Engineer: The target is a cytosolic protein from Flavobacteriia: MFKKFFKTNDSDKEIKNVPALSWKPLQSEAQLEDIKAQSNVRLQIIYKHSSSCGISSMVLRQLEKSLIEFNGRADFYFLDLLSFRSVSNEVASRFQVLHQSPQLILLKNDTVVAHDSHYDLLQLPIEKYL

The starting antibody Fv is: VH: EVQLLESGGGLVQPGGSLRLSCAASGFTFDISWMAWVRQAPGKGLEWVSRIDFYTNIIHYADSVKGRFTISRDNSKNTLYLQMNSLRAEDTAVYYCAGSHVIQEITEGGLKITSKTHWGQGTLVTVSS VL: DIQMTQSPSSLSASVGDRVTITCRASQSIDDDLAWYQQKPGKAPKLLIYKASNLQTGVPSRFSGSGSGTEFSLTISGLQPDDFATYYCQQDYTIPLTFGQGTKVEIK

Backbone model:
Amino acid sequence: MFKKFFKTNDSDKEIKNVPALSWKPLQSEAQLEDIKAQSNVRLQIIYKHSSSCGISSMVLRQLEKSLIEFNGRADFYFLDLLSFRSVSNEVASRFQVLHQSPQLILLKNDTVVAHDSHYDLLQLPIEKYL
Amino acid sequence: EVQLLESGGGLVQPGGSLRLSCAASGFTFDISWMAWVRQAPGKGLEWVSRIDFYTNIIHYADSVKGRFTISRDNSKNTLYLQMNSLRAEDTAVYYCAGSHVIQEITEGGLKITSKTHWGQGTLVTVSS
Amino acid sequence: DIQMTQSPSSLSASVGDRVTITCRASQSIDDDLAWYQQKPGKAPKLLIYKASNLQTGVPSRFSGSGSGTEFSLTISGLQPDDFATYYCQQDYTIPLTFGQGTKVEIK
């Protein structure tokens, strides 16, 4: 399921001239150790996606537009809440961030440096944390 | 006006196939999640499948996984459900549902809301 | 799978009554619960999303409350248009599941 999503988003053959954002799927609790370690190399961004929230499509579209300029300078993880609820719970527990949906969480140097949720997550100043 | 119009239902033998369509109009289809929900005669609602907006994340109920395929064609504003290996238990009215995302510019800025819409349904009968 | 259990299965009420329908989840679903109204021969209509948020265009006599495992839908001042079957649905995790329904009938 996620493979089809990422194949579509990774396509350079889309009609639009804007490059697609390279999402990595977050589907296991084991990945969280790798993400934490990589936060010492470059900014790690976790997006909790809520398919059931009516505004999620607009939030995601706007978020992708704002993040595209940071390709290669941060790693972007996509967490589908409906399929991977236990991973979402571990993110909240391990990183001490109260769960919200949709939610954006930024990790750098083993710590959460910013997070926000719902429509407000679009206002996070990503460049500040690079 | 938002409209969702299902078609493709009918009578089919067990083991047969049907393809349902849902024609959508009056909203921006490619930013809307879409779903199929069914209701057996005289019974409650059962979720069948959901396809997310342009991300194309797909989920199925366990009862249909491997037999049903949801898809969408954003150029035609149409949702599909391919139903294979049909069983008597699949007899139901099949509803198309989806979100209508509404954007409004207010004095406080951009306001985004949504409304869930449903079609009138199409009957699938699986009987020998 | 998360089972959603509605109570009561049916009730009889008069115009003007206050009615409350409950929905219990077999495990916590946070506030990821919706309420639907369905009239005979018609498609369901969304009333409440995220446990307590009124869908645009739904009368204010409908209200929802709860979180975790216990939820309720209240109709204050029942109207003739409100005689229908009501379903709760969790959208916390797949498979998305509905309650068995509650039929509200005229007394």
């Amino acid at each position: 399921m996620f493979k089809k999503f990422f194949k579509t988003n990774d396509s350079d053959k889309e009609i639009k001239n804007v490059p697609a954002l390279s999402w990595k799927p977050l589907q296991s609790e084991a990945q969280l150790e790798d993400i934490k370690a990589q936060s010492n190399v470059r900014l790690q961004i976790i997006y909790k996606h809520s398919s059931s929230c009516g505004i999620s499509s607009m939030v995601l579209r706007q978020l992708e537009k704002s993040l595209i300029e940071f390709n290669g300078r941060a790693d972007f993880y996509f967490l589908d809440l409906l399929s991977f609820r236990s991973v979402s719970n571990e993110v909240a527990s391990r990183f001490q961030v109260l769960h919200q949906s949709p939610q954006l969480i930024l990790l750098k140097n083993d710590t959460v440096v910013a997070h926000d949720s719902h429509y407000d997550l679009l206002q996070l100043p990503i460049e500040k944390y690079l | 006006e938002v409209q969702l119009l299902e078609s493709g239902g009918g009578l089919v033998q067990p083991g047969g196939s049907l393809r349902l369509s849902c024609a959508a109009s009056g909203f921006t289809f490619d930013i809307s999640w879409m779903a199929w929900v069914r209701q057996a005669p005289g019974k409650g609602l059962e979720w069948v499948s959901r396809i997310d907006f342009y991300t194309n994340i797909i989920h199925y109920a366990d009862s249909v996984k491997g037999r049903f395929t949801i898809s969408r064609d954003n150029s035609k504003n149409t949702l599909y459900l391919q139903m294979n290996s049909l069983r008597a238990e699949d007899t139901a009215v099949y509803y198309c549902a989806g979100s209508h995302v509404i954007q409004e510019i207010t004095e406080g800025g951009l306001k985004i809301t949504s409304k869930t819409h449903w079609g009138q349904g199409t009957l699938v009968t699986v009987s020998s | 799978d998360i089972q959603m259990t509605q109570s009561p299965s049916s009730l009889s009420a008069s115009v003007g009554d206050r009615v409350t329908i409950t929905c219990r989840a077999s495990q916590s679903i946070d506030d990821d619960l919706a309420w639907y109204q369905q009239k005979p021969g018609k498609a369901p209509k969304l009333l409440i999303y995220k446990a307590s948020n009124l869908q645009t265009g739904v009368p204010s006599r409908f209200s929802g409350s709860g979180s975790g495992t216990e939820f309720s839908l209240t109709i204050s001042g029942l109207q003739p248009d409100d005689f229908a079957t009501y379903y709760c649905q969790q959208d916390y995790t797949i498979p998305l599941t509905f309650g068995q329904g509650t039929k509200v009938e005229i007394k």

Analyst: All structures and binding effects here are computed, so they are plausible estimates rather than measurements.

Engineer: Numbering each chain sequentially, with H: for heavy, L: for light and no prefix for the target, what does H:T55I/L:D91G/L:Y92E do?

Analyst: Predicted affinity is lower. H:I55 reaches F78 and L:E92 forms a salt bridge with R85, but the mutated light-chain positions lose their backbone hydrogen bonds to S52 and R85. The antibody also moves, breaking the H:D30 salt bridge to R61.

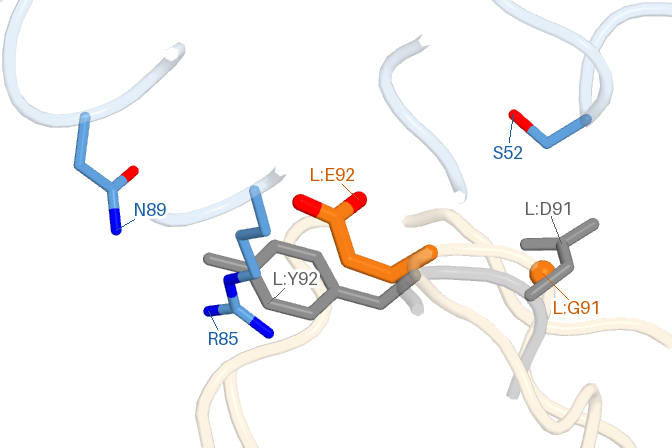
L:Y92E and L:D91G with S52, R85 and N89, showing old side chains in gray, new ones in orange and target residues in blue. Throughout, dashed lines are the polar contacts of just the one model drawn; only those that persist from model to model count as bonds in the text.

Engineer: What about H:I102Y/H:I105E?

Analyst: It outperforms in silico and becomes the baseline. Neither CDR-H3 position contacts the target consistently, before or after. The antibody resettles, with H:D52 replacing H:I31 as a hydrogen-bond partner of S57, but the contacts don't clearly explain the gain.

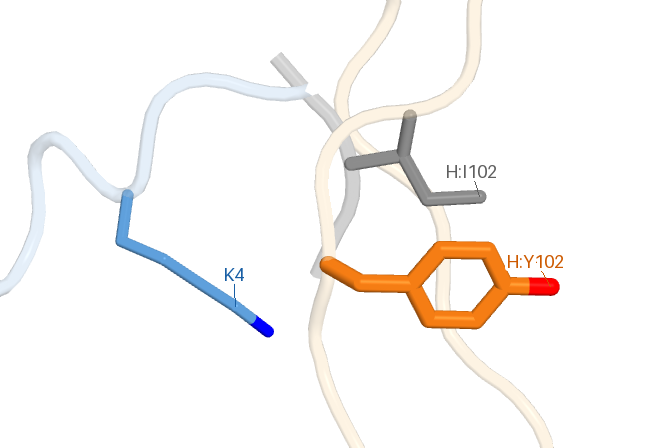
H:I102Y with target K4.

Engineer: And H:I31G/L:D91K?

Analyst: This is expected to be a weaker binder. H:G31 trades packing against F6 for a backbone hydrogen bond to S57, while L:K91 only grazes S52. Lysine near the positive R85 may be unfavorable, though either mutation could be responsible.

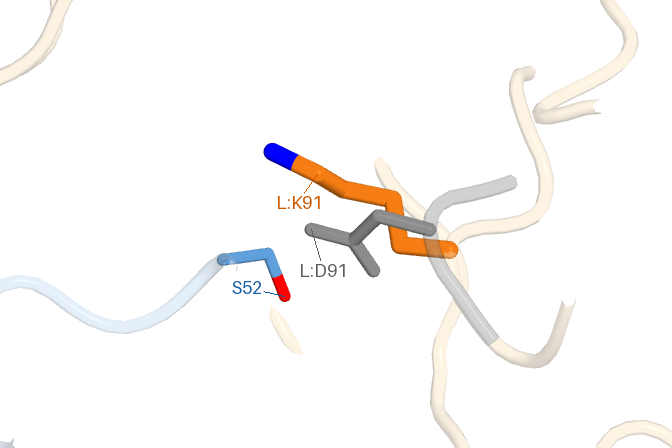
L:D91K with target S52.

Engineer: How does H:I57N/H:E104D fare?

Analyst: It underperforms in silico. H:I57 in CDR-H2 rests against F78 and D80, which asparagine hardly reaches. Heavy position 104 stays off the interface, so lost hydrophobic packing is the likelier cause.

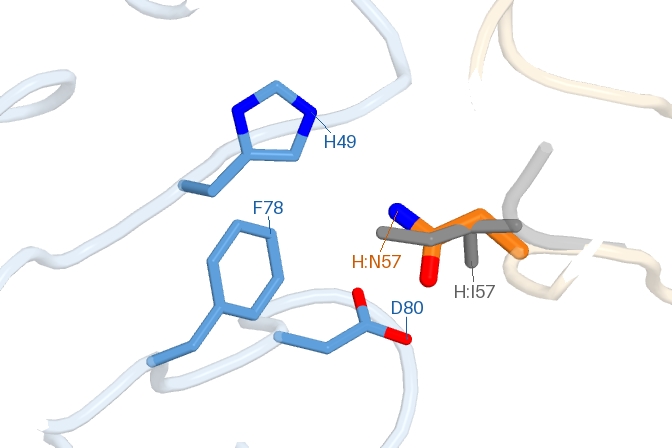
H:I57N with target H49, F78 and D80.

Engineer: What happens with H:Y54W/L:T93P?

Analyst: Predicted affinity is far lower. Tryptophan keeps tyrosine's hydrogen bond to E64 but no longer lies against that residue. Proline removes the L:T93 hydrogen bond to the L82 backbone and might constrain CDR-L3. Their effects can't be separated.

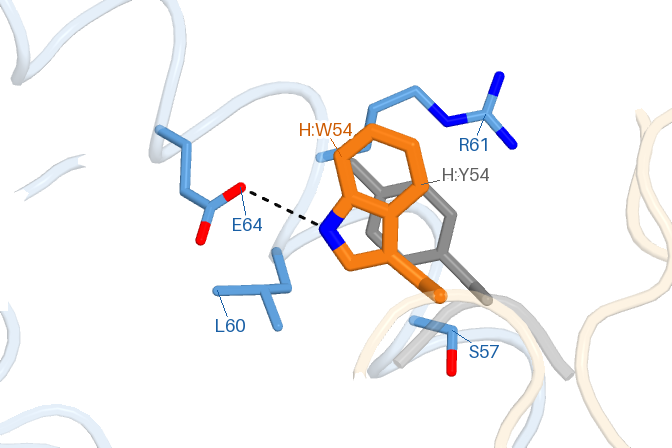
H:Y54W with target S57, L60, R61 and E64.

Engineer: And H:D30R/H:T55M/L:D30T?

Analyst: The mutant is expected to be a weaker binder. H:R30 hydrogen-bonds to the T8 backbone, but the salt bridge with R61 gives way to neighboring positive charges, a plausible penalty. H:M55 reaches W23, and L:T30 loses a faint contact with H99.

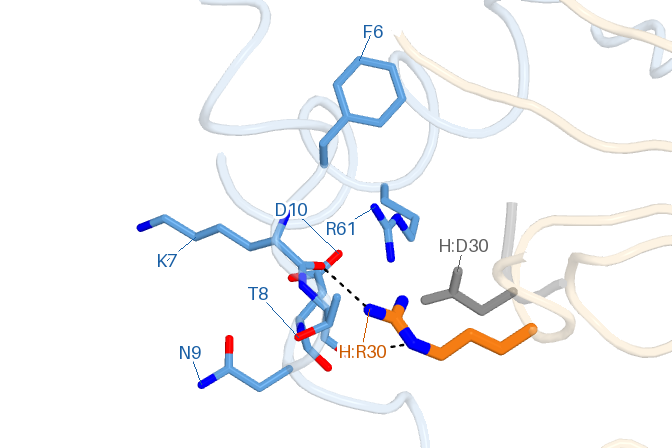
H:D30R with target F6 through D10 and R61.

Engineer: What does L:D32G/L:L96F do?

Analyst: It underperforms badly in silico. Glycine drops a marginal contact with R85, phenylalanine sits more firmly against L82, and H:D52 loses its bond to S57. These modest changes don't explain so large a decline.

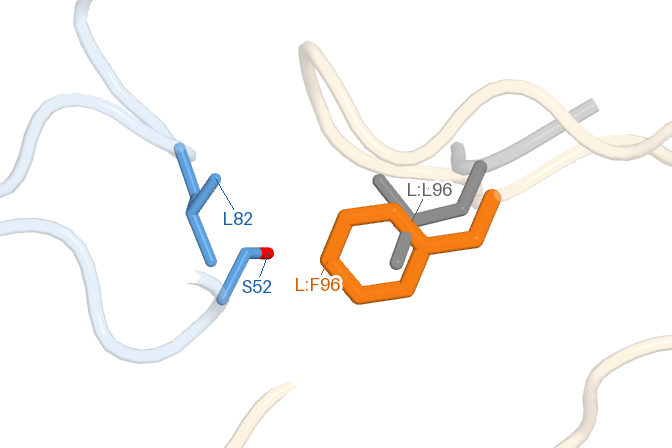
L:L96F with target S52 and L82.

Engineer: How about H:E104R/L:Y92I?

Analyst: Predicted affinity is lower. L:I92 still leans on R85 but lacks the backbone hydrogen bond that L:Y92 makes. Heavy position 104 has no lasting contact either way, although its charge reversal could matter indirectly.

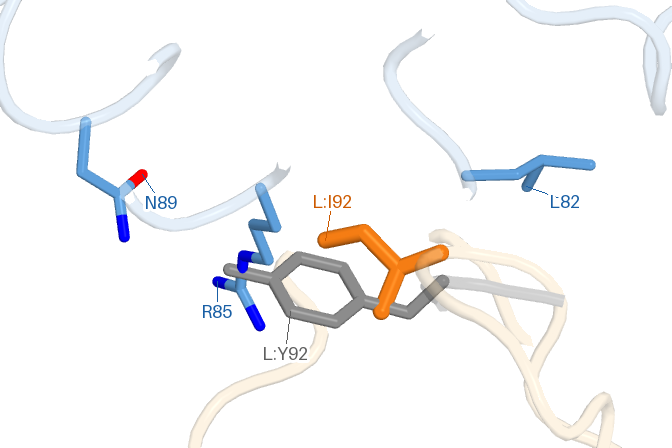
L:Y92I with target L82, R85 and N89.

Engineer: And H:S32Q/L:D91L?

Analyst: This is expected to be a stronger binder, and both mutations join the baseline. In CDR-H1, glutamine reaches G54 and hydrogen-bonds to its backbone, where the shorter serine has no stable contact. L:L91 replaces packing against S52 with a backbone hydrogen bond. As the antibody adjusts, H:R50 also bonds to S52 and H:V101 meets M58. Either mutation may contribute.

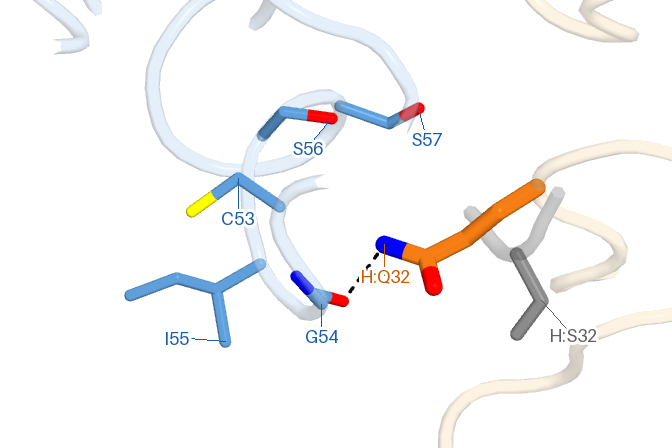
H:S32Q with target C53 through S57.

Engineer: What comes of H:V101Y/H:I112F/L:T93D?

Analyst: Predicted affinity is much lower. Both CDR-H3 aromatics keep contact with M58, and they add hydrogen bonds to R61 and Y119. However, L:D93 loses the bond to L82, and L:I94 comes away from S83. The added bulk may displace the antibody at a cost the new bonds don't repay.

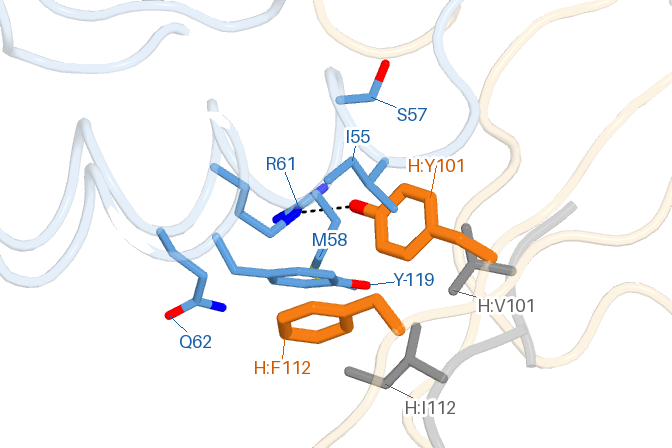
H:I112F and H:V101Y with target I55, M58, R61 and Y119, the old binder overlaid on the new pose.

Engineer: And H:T55W/H:H59N/L:Y92W?

Analyst: In silico, it underperforms. H:W55 spreads across W23, H49, L60 and F78, and L:W92 adds H99 while holding R85. But H:N59 keeps only the bond to S83, giving up histidine's bond to D80 and contact with L82. That loss may outweigh the extra packing.

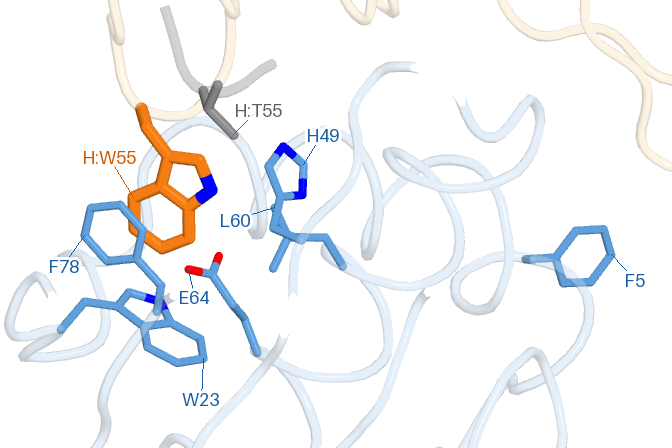
H:T55W with target W23, H49, L60 and F78.

Engineer: What about H:Q32A/H:E105I?

Analyst: It is expected to be a far weaker binder. Alanine loses glutamine's hold on G54, and the H:R50 bond to S52 disappears. This suggests glutamine is useful, but heavy position 105 also reverts to isoleucine and could matter without touching the target.

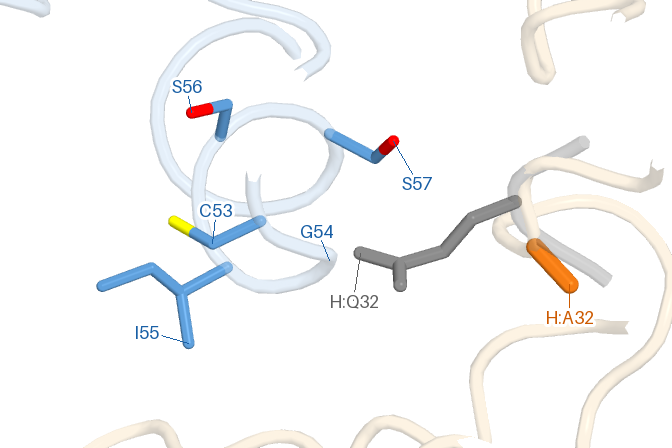
H:Q32A with target C53 through S57.

Engineer: How does H:D52H/L:D30H/L:L91W do?

Analyst: Predicted affinity is sharply lower. H:H52 adds contacts with H49 and S57, but L:W91 loses the backbone bond to S52, L:H30 leaves H99, and H:R50 loses its bonds to S51 and S52. The larger rings may crowd this serine loop.

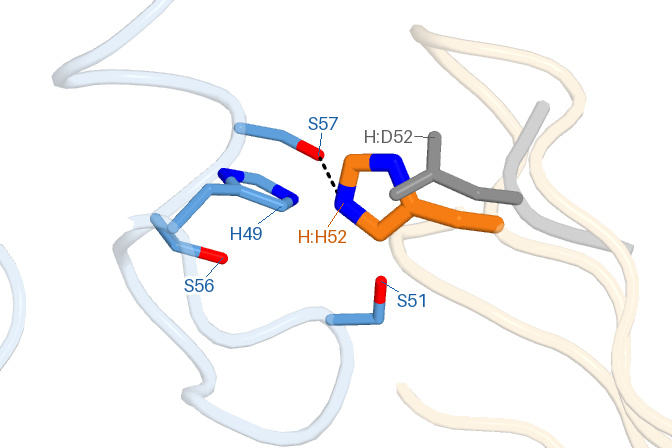
H:D52H with target H49, S51, S56 and S57.

Engineer: And H:Y54N/H:T55I?

Analyst: The pair underperforms in silico. Asparagine touches S57 and bonds to R61, but gives up tyrosine's bond to E64 and its packing along L60, R61 and E64. Closer contact from H:I55 to L60 and F78 apparently doesn't compensate.

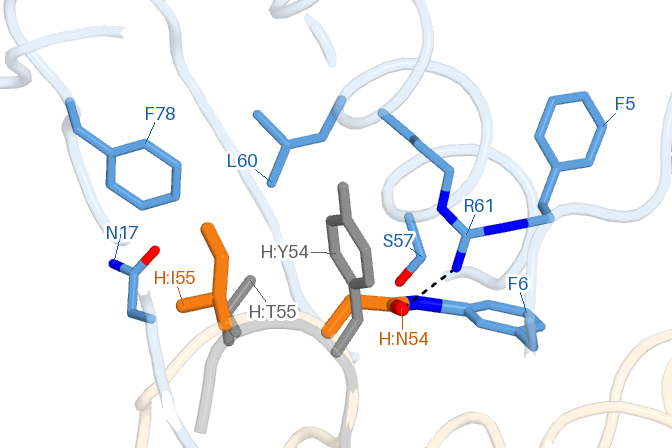
H:Y54N and H:T55I with target S57, L60, R61 and F78, the old binder overlaid on the new pose.

Engineer: What does H:I58T/H:L110P/L:T93M do?

Analyst: Predicted affinity is higher, so this becomes the baseline. Neither heavy-chain position engages the target before or after, and L:M93 only brushes L82 and R85, losing threonine's hydrogen bond. The contacts don't explain the gain, but they suggest that losing this bond doesn't by itself account for the proline and aspartate mutants' results.

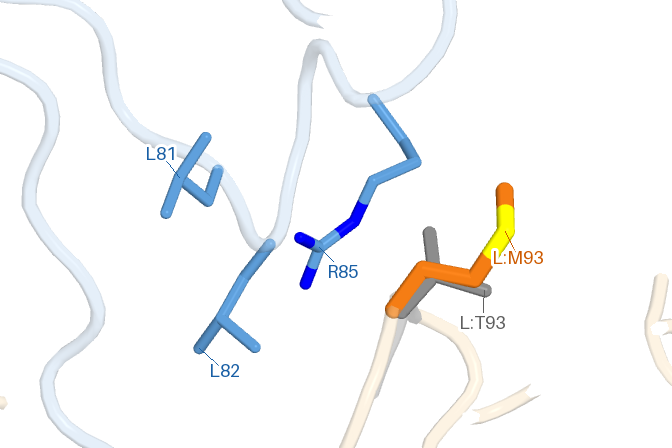
L:T93M with target L81, L82 and R85.

Engineer: Which design is best overall?

Analyst: The one carrying H:S32Q/H:I58T/H:I102Y/H:I105E/H:L110P/L:D91L/L:T93M, which is expected to be a far stronger binder than the start and has a confidently modelled interface: VH: EVQLLESGGGLVQPGGSLRLSCAASGFTFDIQWMAWVRQAPGKGLEWVSRIDFYTNITHYADSVKGRFTISRDNSKNTLYLQMNSLRAEDTAVYYCAGSHVYQEETEGGPKITSKTHWGQGTLVTVSS VL: DIQMTQSPSSLSASVGDRVTITCRASQSIDDDLAWYQQKPGKAPKLLIYKASNLQTGVPSRFSGSGSGTEFSLTISGLQPDDFATYYCQQLYMIPLTFGQGTKVEIK

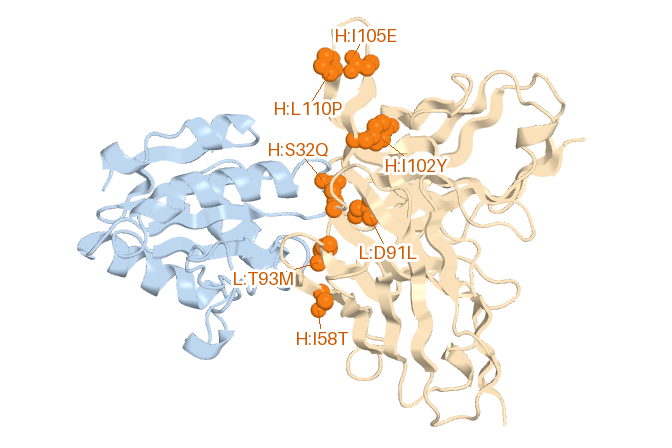
The final complex, with the target pale blue, the binder pale orange and side chains that differ from the start as orange spheres.

Engineer: What does this target want from a binder?

Analyst: Along the target helix, the predictions favor an acid at H:D30 for R61, a hydrogen-bonding aromatic at H:Y54 for L60 and E64, and an aliphatic side chain at H:I112 for M58. At S51 and S52, they favor hydrogen bonds from H:R50 and the L:L91 backbone, beside a compact H:D52. From F78 to R85, they favor hydrophobic H:I57 and L:I94, a histidine at H:H59 bridging D80 and S83, and the L:Y92 aromatic against R85. H:Q32 looks worth keeping, although its G54 contact isn't evident in the final model.

They disfavor positive charge near R61 or R85, bulky rings beside the serine loop, and small polar replacements for H:Y54, H:I57 or H:H59. Extra contacts alone don't ensure higher predicted affinity. Since every mutant combines several changes, each preference remains an inference.